The binder covered a mostly helical surface of a bacterial HTH cro/C1-type domain-containing protein, where a hydrophobic patch lay among polar side chains and short loops. The binder was an antibody Fv, numbered here sequentially along each of its chains, VH and VL. Nothing was measured at the bench: all structures and effects on binding were computed.

Target sequence: MQIGKVVAIRIEQLCRQHGMTLNKLGTVSGVTQSTLYNIVSGASKNPTVSTVKKICDGLDISIVEFFDDDLFQNLEQEIE

Starting design: VH: QITLKESGPTLVKPTQTLTLTCTVSGFSLSDYAVHWIRQPPGKALEWLGVILNHGYRGYNAAFMSRLTITKDNSKNQVVLTMNNMDPVDTATYYCARDLDGTMNIAYWGQGTLVTVSS VL: DIQMTQSPSSLSASVGDRVTITCKASQDIDDNLAWYQQKPGKAPKLLIYDASTLQTGVPDRFSGSGYGTDFTFTISSLQPEDIATYFCQQVGIDSSTFGQGTKLEIK

The two are predicted to dock like this:
Amino acid sequence: MQIGKVVAIRIEQLCRQHGMTLNKLGTVSGVTQSTLYNIVSGASKNPTVSTVKKICDGLDISIVEFFDDDLFQNLEQEIE
Amino acid sequence: QITLKESGPTLVKPTQTLTLTCTVSGFSLSDYAVHWIRQPPGKALEWLGVILNHGYRGYNAAFMSRLTITKDNSKNQVVLTMNNMDPVDTATYYCARDLDGTMNIAYWGQGTLVTVSS
Amino acid sequence: DIQMTQSPSSLSASVGDRVTITCKASQDIDDNLAWYQQKPGKAPKLLIYDASTLQTGVPDRFSGSGYGTDFTFTISSLQPEDIATYFCQQVGIDSSTFGQGTKLEIK
């Protein structure tokens, strides 16, 4: 799976686990609704590390916790 | 051409479960979100829920206890299931797709009127 | 949930008039607001999104403005084909709310 898709799935998973809508996540993270929508829809394939960190802050988790998931074990190679 | 079409029963008895199918063409369900919206006769639009391209589901809190949205990407179908129908649920039901690169709803089905009565 | 209060509920105007409809959100929604036109027996048609961006193919007599909680929809010069009900929508990723609508009639 591509990194952008896996990041999108992880965000959705964490929202579900925290009982939080994606709308609410954008609000508490200071990430615009359209930025967050573009990530979860796949229109933004390369979310920035800064955006991921803001999402982590909104969820009150560490960036290490964000990436600590089996979703990240079978990523496609980025170098072509 | 992007199209969405709602299909299913037009008459449902109270307490029964409504199942509506939205059949889409001109785009892939793996790439776009599909929404369900309803409109009681002569009244305002009510947003029911959404299924995102990856399968994440969001529901209107007022309906979430009896509402399920599912999809099958290979069949180009999105399915609305609403349990325990009541006469107040009589409405035209729409499925709709987002506009490219936005959350906005731009492509609507023609709608299907569902009447709930004894 | 965010509530959308639309004003007026109905209005009547003459061809050529400037028509203004307002929508108030119960919470700050930035510019995440859309305006729809709905003619009897038809699905809604998207006119304006992101509060002020005109959808492709929509005549430029339609416009929108606002940010935060207070939003305005304007028809600069009313045409006979503009008889319809108009709705605002709070737009979100996985939750959304429509206003109750404004029925526009032509005198």

At the outset, VL Ile93 in CDR-L3 rested against target Leu22, Leu36 and Tyr37. Its backbone hydrogen-bonded to target Asn23, as did those of VL Asp94 and Ser95. VH Tyr56 lay against target Glu12 and Leu22, while CDR-H3 gathered around target Tyr37.

## Design 1

With VL N32V+G92Y+I93P, recognition of the target was predicted to deteriorate sharply. VL Asn32 had touched target Gln33, and VL Ile93 the hydrophobic patch, but the variant could not be placed reliably. Losing a flexible glycine beside a new proline may have distorted CDR-L3. The starting design remained the incumbent.

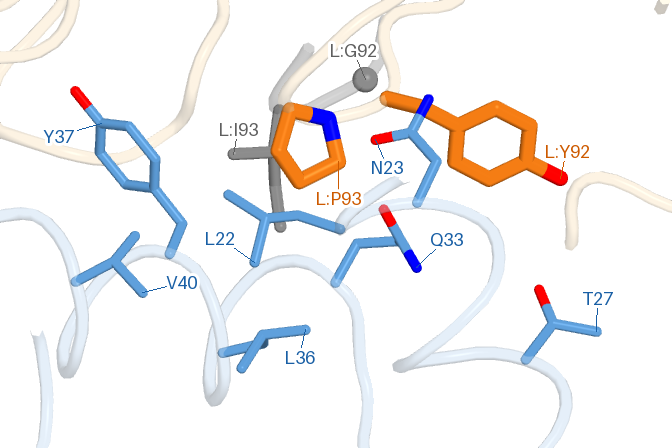
VL I93P and G92Y, overlaid on the earlier pose near target Leu22, Asn23 and Tyr37, with old side chains gray, new ones orange and target residues blue. The close-ups each come from a single predicted structure, whose polar contacts are dashed; the discussion ignores those that don't recur across predictions.

## Design 2

Bearing VH L52H+Y56K and VL I93T, the binder was expected to bind far less strongly, and the incumbent stayed. No dependable complex emerged. VH Leu52 had only grazed the target, whereas VH Tyr56 and VL Ile93 had both covered target Leu22, which their more polar replacements probably suited poorly.

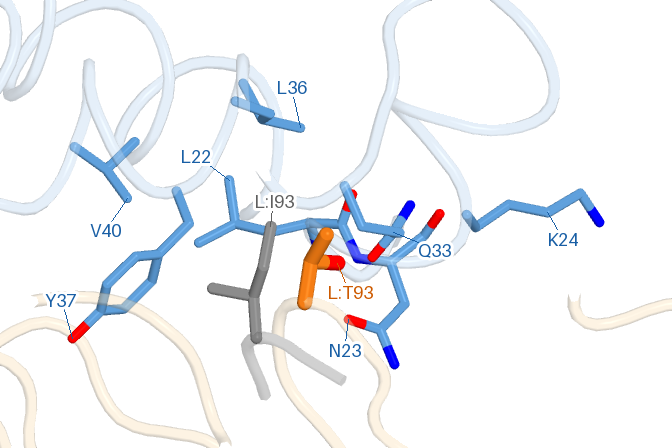
VL I93T, overlaid on the earlier pose near target Leu22, Leu36 and Tyr37.

## Design 3

Once VH M103K was introduced, the Fv became a tighter binder in the prediction, and the new incumbent. Like methionine, this CDR-H3 lysine laid its chain against target Gln33 and Tyr37, but its amine added a hydrogen bond to target Ser34, a plausible source of the gain. Elsewhere, the VH Gly101 backbone bonded to target Ser41, and VH His54 traded its bond to the target Val40 backbone for contact with target Ile9.

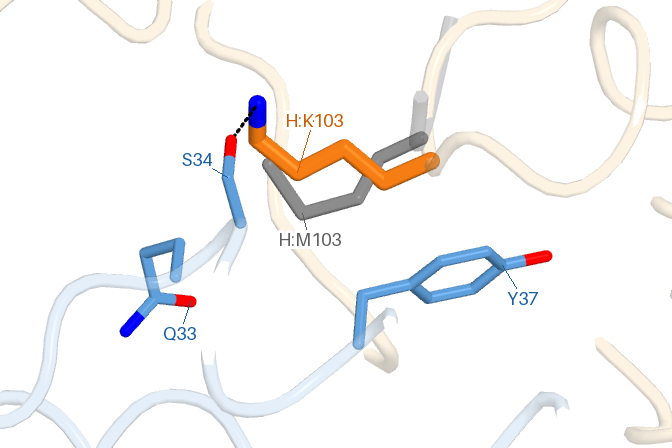
VH M103K beside target Gln33, Ser34 and Tyr37.

## Design 4

Set against the incumbent, VH Y56F+D98A+K103P was predicted to bind about the same and was not kept. VH Phe56 retained the tyrosine's contacts and reached target Arg16. VH Ala98 and Pro103 gave up hydrogen bonds to target Tyr37 and Ser34, respectively. New bonds from VL to target Gln33 and Asn23 may have compensated.

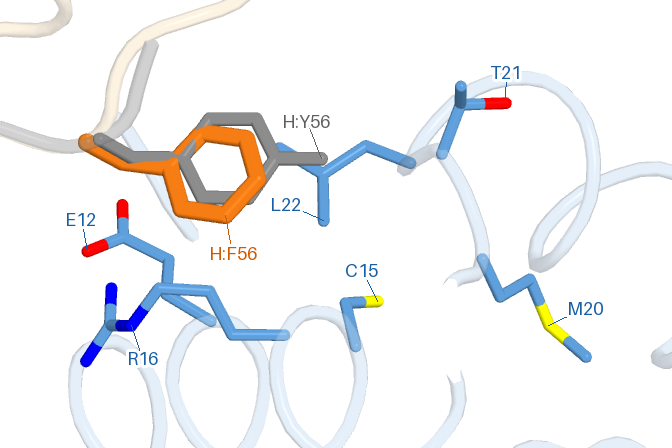
VH Y56F beside target Glu12, Arg16 and Leu22.

## Design 5

For VL I93F, the computed binding verdict was strongly unfavorable. The isoleucine had nestled among target Leu22, Gln33, Leu36 and Tyr37; with phenylalanine, the binder's placement became uncertain. This lone substitution suggested that hydrophobicity was insufficient, and that the site could not accommodate a broad, rigid ring.

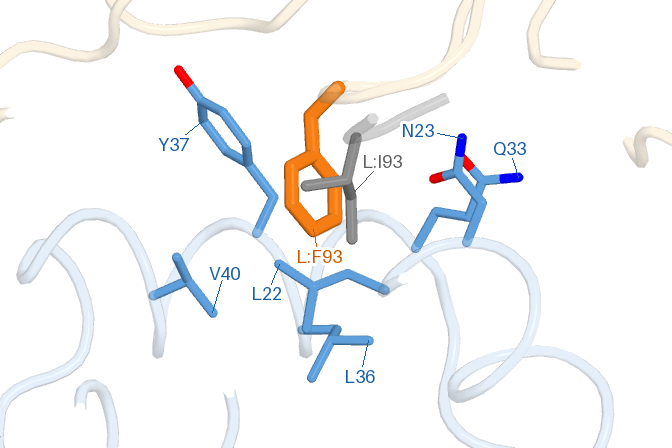
VL I93F among target Leu22, Leu36 and Tyr37.

## Design 6

With VH Y56L and VL N32Q+I93M, recognition was expected to deteriorate greatly. The replaced residues had all contacted the target, and no trustworthy arrangement was found without them. Flexible methionine may have been a poor match for branched isoleucine, although its effect was not isolated.

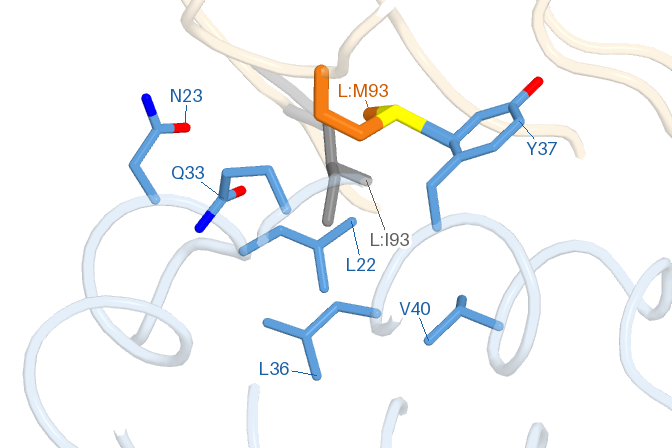
VL I93M near target Leu22, Leu36 and Tyr37.

## Design 7

Bearing VL N32D, the binder bound with essentially unchanged predicted strength, so the incumbent stayed. Aspartate, nearly identical to asparagine in shape, preserved this CDR-L1 contact with target Gln33. The VH Gly101 bond to target Ser41 disappeared at no evident cost.

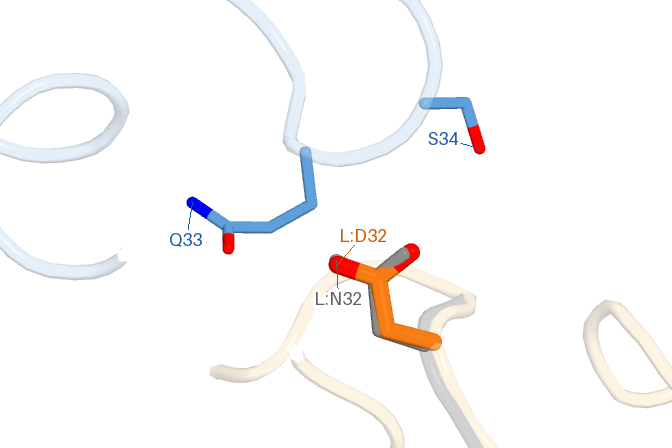
VL N32D beside target Gln33 and Ser34.

## Design 8

Once VH Y56I and VL D94Y+S95N were introduced, the Fv was modelled as a much weaker binder, with no reliable placement. The VL Asp94 carboxylate had accepted hydrogen bonds from the backbone of target Leu22 and Asn23. Bulky tyrosine probably could not reproduce them, though the other substitutions may have contributed.

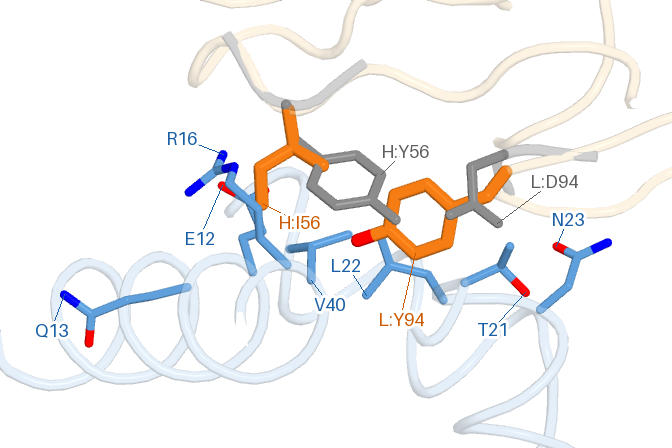
VL D94Y and VH Y56I, overlaid on the earlier pose near target Glu12, Leu22 and Asn23.

## Design 9

Compared with the incumbent, VL N32H+I93F+D94H was predicted to bind far more weakly. Its contacts could not be assigned with confidence. The phenylalanine had already been damaging alone, and the histidines, one replacing the backbone-binding aspartate, brought no rescue.

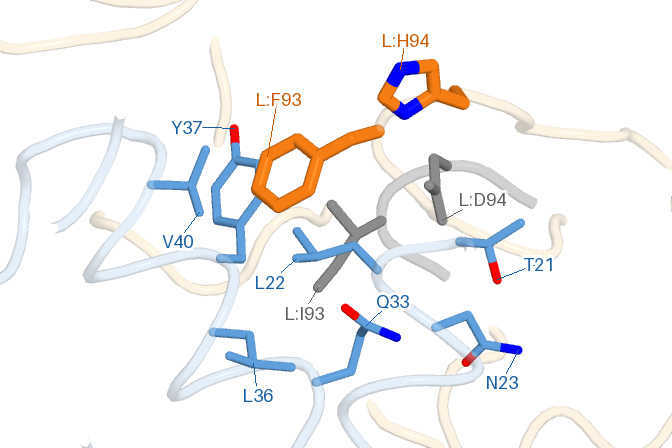
VL I93F and D94H near target Thr21, Leu22, Asn23 and Tyr37.

## Design 10

For VH N53P+Y56F+T102D, the predicted binding verdict was favorable, and this design became the incumbent. VH Pro53 settled against target Ser41, which the asparagine had only brushed, and may have stiffened CDR-H2. VH Phe56 still covered target Glu12 and Leu22. VH Asp102 lost the threonine's backbone bond to target Tyr37, and VH Gly101 its bond to target Ser41. No single substitution could be credited.

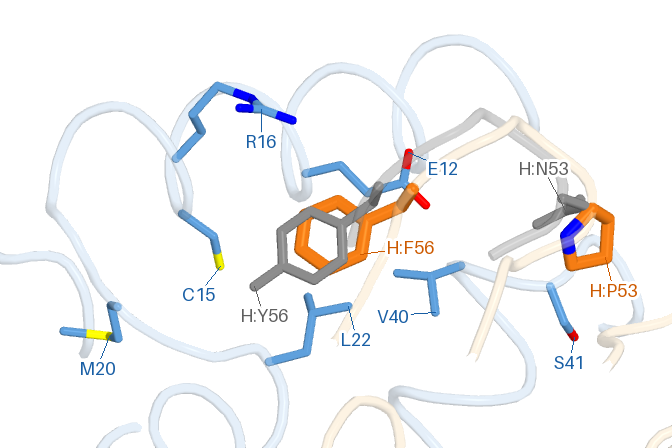
VH Y56F and N53P near target Glu12, Leu22 and Ser41.

## Design 11

With VH Y32N+R57E and VL N32D, recognition was predicted to improve, and all were carried forward. Neither VH position contacted the target consistently, before or after. VL Asp32, earlier neutral alone, still touched target Gln33. VH His54 regained its bond to the target Val40 backbone, but contacts at the substituted sites did not explain the gain.

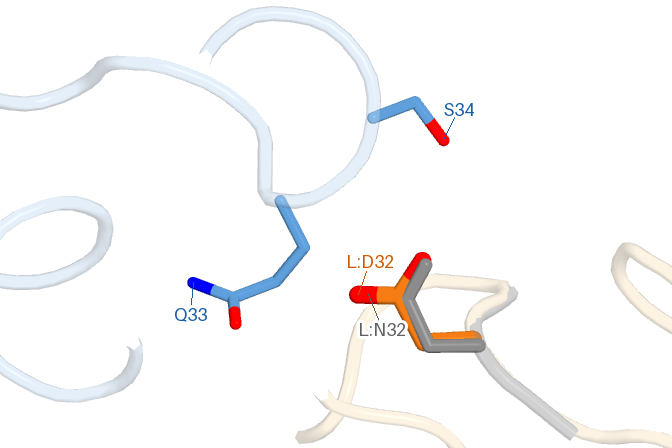
VL N32D next to target Gln33 and Ser34.

## Design 12

Bearing VL I93N, the binder was expected to bind much less strongly, and it had no well-defined position on the target. Asparagine is not far from isoleucine in size, so the likely problem was placing a polar amide against target Leu22, Leu36 and Tyr37.

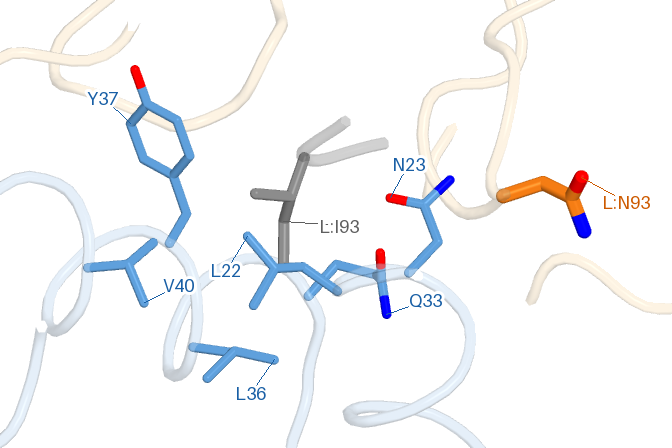
VL I93N, overlaid on the earlier pose among target Leu22, Leu36 and Tyr37.

## Design 13

Once VH F56E was introduced, the Fv became a far weaker binder in the computation. The glutamate formed a salt bridge with target Arg16, but lost the ring's contact with target Leu22 and brought negative charge close to target Glu12. Repulsion and lost hydrophobic cover apparently outweighed the new ion pair.

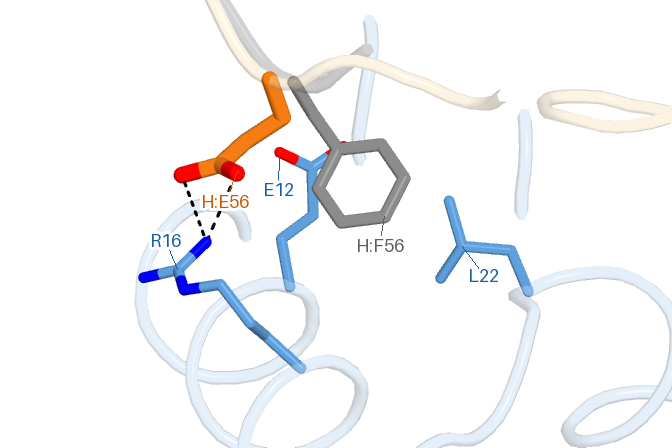
VH F56E beside target Glu12, Arg16 and Leu22.

## Design 14

Against the incumbent, VH D102V with VL Q90H+D94E was predicted to bind much more weakly. VH Asp102 and VL Gln90 had been marginal contacts. VL Glu94 kept the side-chain bond to the target Leu22 backbone but lost that to the Asn23 backbone, while VL Ser95 switched from backbone to side chain in bonding target Asn23. Glutamate's extra length may have upset this network, though the other substitutions could share the blame.

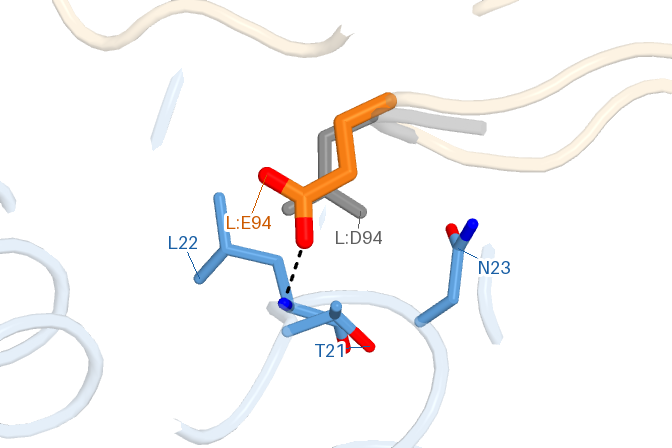
VL D94E beside target Thr21, Leu22 and Asn23.

## Design 15

For VH P53L+H54W with VL I93L, the computed binding verdict was strongly unfavorable, and no convincing complex formed. VH His54 had lain against target Lys5 and Ile9, where tryptophan may have been too large. Losing the proline, or shifting the side-chain branch at VL position 93, could also have hurt.

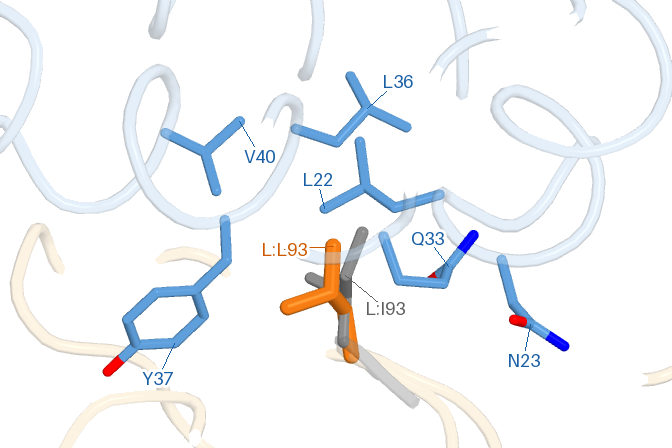
VL I93L among target Leu22, Leu36 and Tyr37.

## What the predictions favored

Design 11 was the best overall, with predicted binding far better than at the start. It carried VH Y32N+N53P+Y56F+R57E+T102D+M103K and VL N32D.

Final design: VH: QITLKESGPTLVKPTQTLTLTCTVSGFSLSDNAVHWIRQPPGKALEWLGVILPHGFEGYNAAFMSRLTITKDNSKNQVVLTMNNMDPVDTATYYCARDLDGDKNIAYWGQGTLVTVSS VL: DIQMTQSPSSLSASVGDRVTITCKASQDIDDDLAWYQQKPGKAPKLLIYDASTLQTGVPDRFSGSGYGTDFTFTISSLQPEDIATYFCQQVGIDSSTFGQGTKLEIK

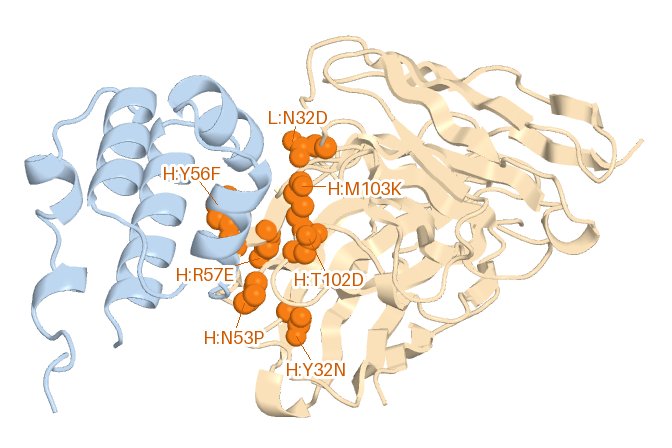
The whole final complex, with the target pale blue, the binder pale orange and side chains that differ from the start as orange spheres.

The predictions favored an intact CDR-L3: isoleucine at VL 93 for the hydrophobic patch, a short carboxylate at VL 94 for the backbone of target Leu22 and Asn23, and a loop backbone positioned to bond with target Asn23. On VH, they favored an aromatic ring at 56 over target Leu22, and lysine at 103, long enough to cross target Tyr37 and reach Ser34. VH Pro53, His54 and Asp98 and VL Asp32 completed the interface, although none was shown to help on its own.

The changes to avoid were an aromatic or polar residue at VL 93 and an acid at VH 56, beside target Glu12. Every design that replaced VL Ile93 or Asp94 fared far worse in the predictions, even with conservative replacements, though those were only tried alongside other substitutions.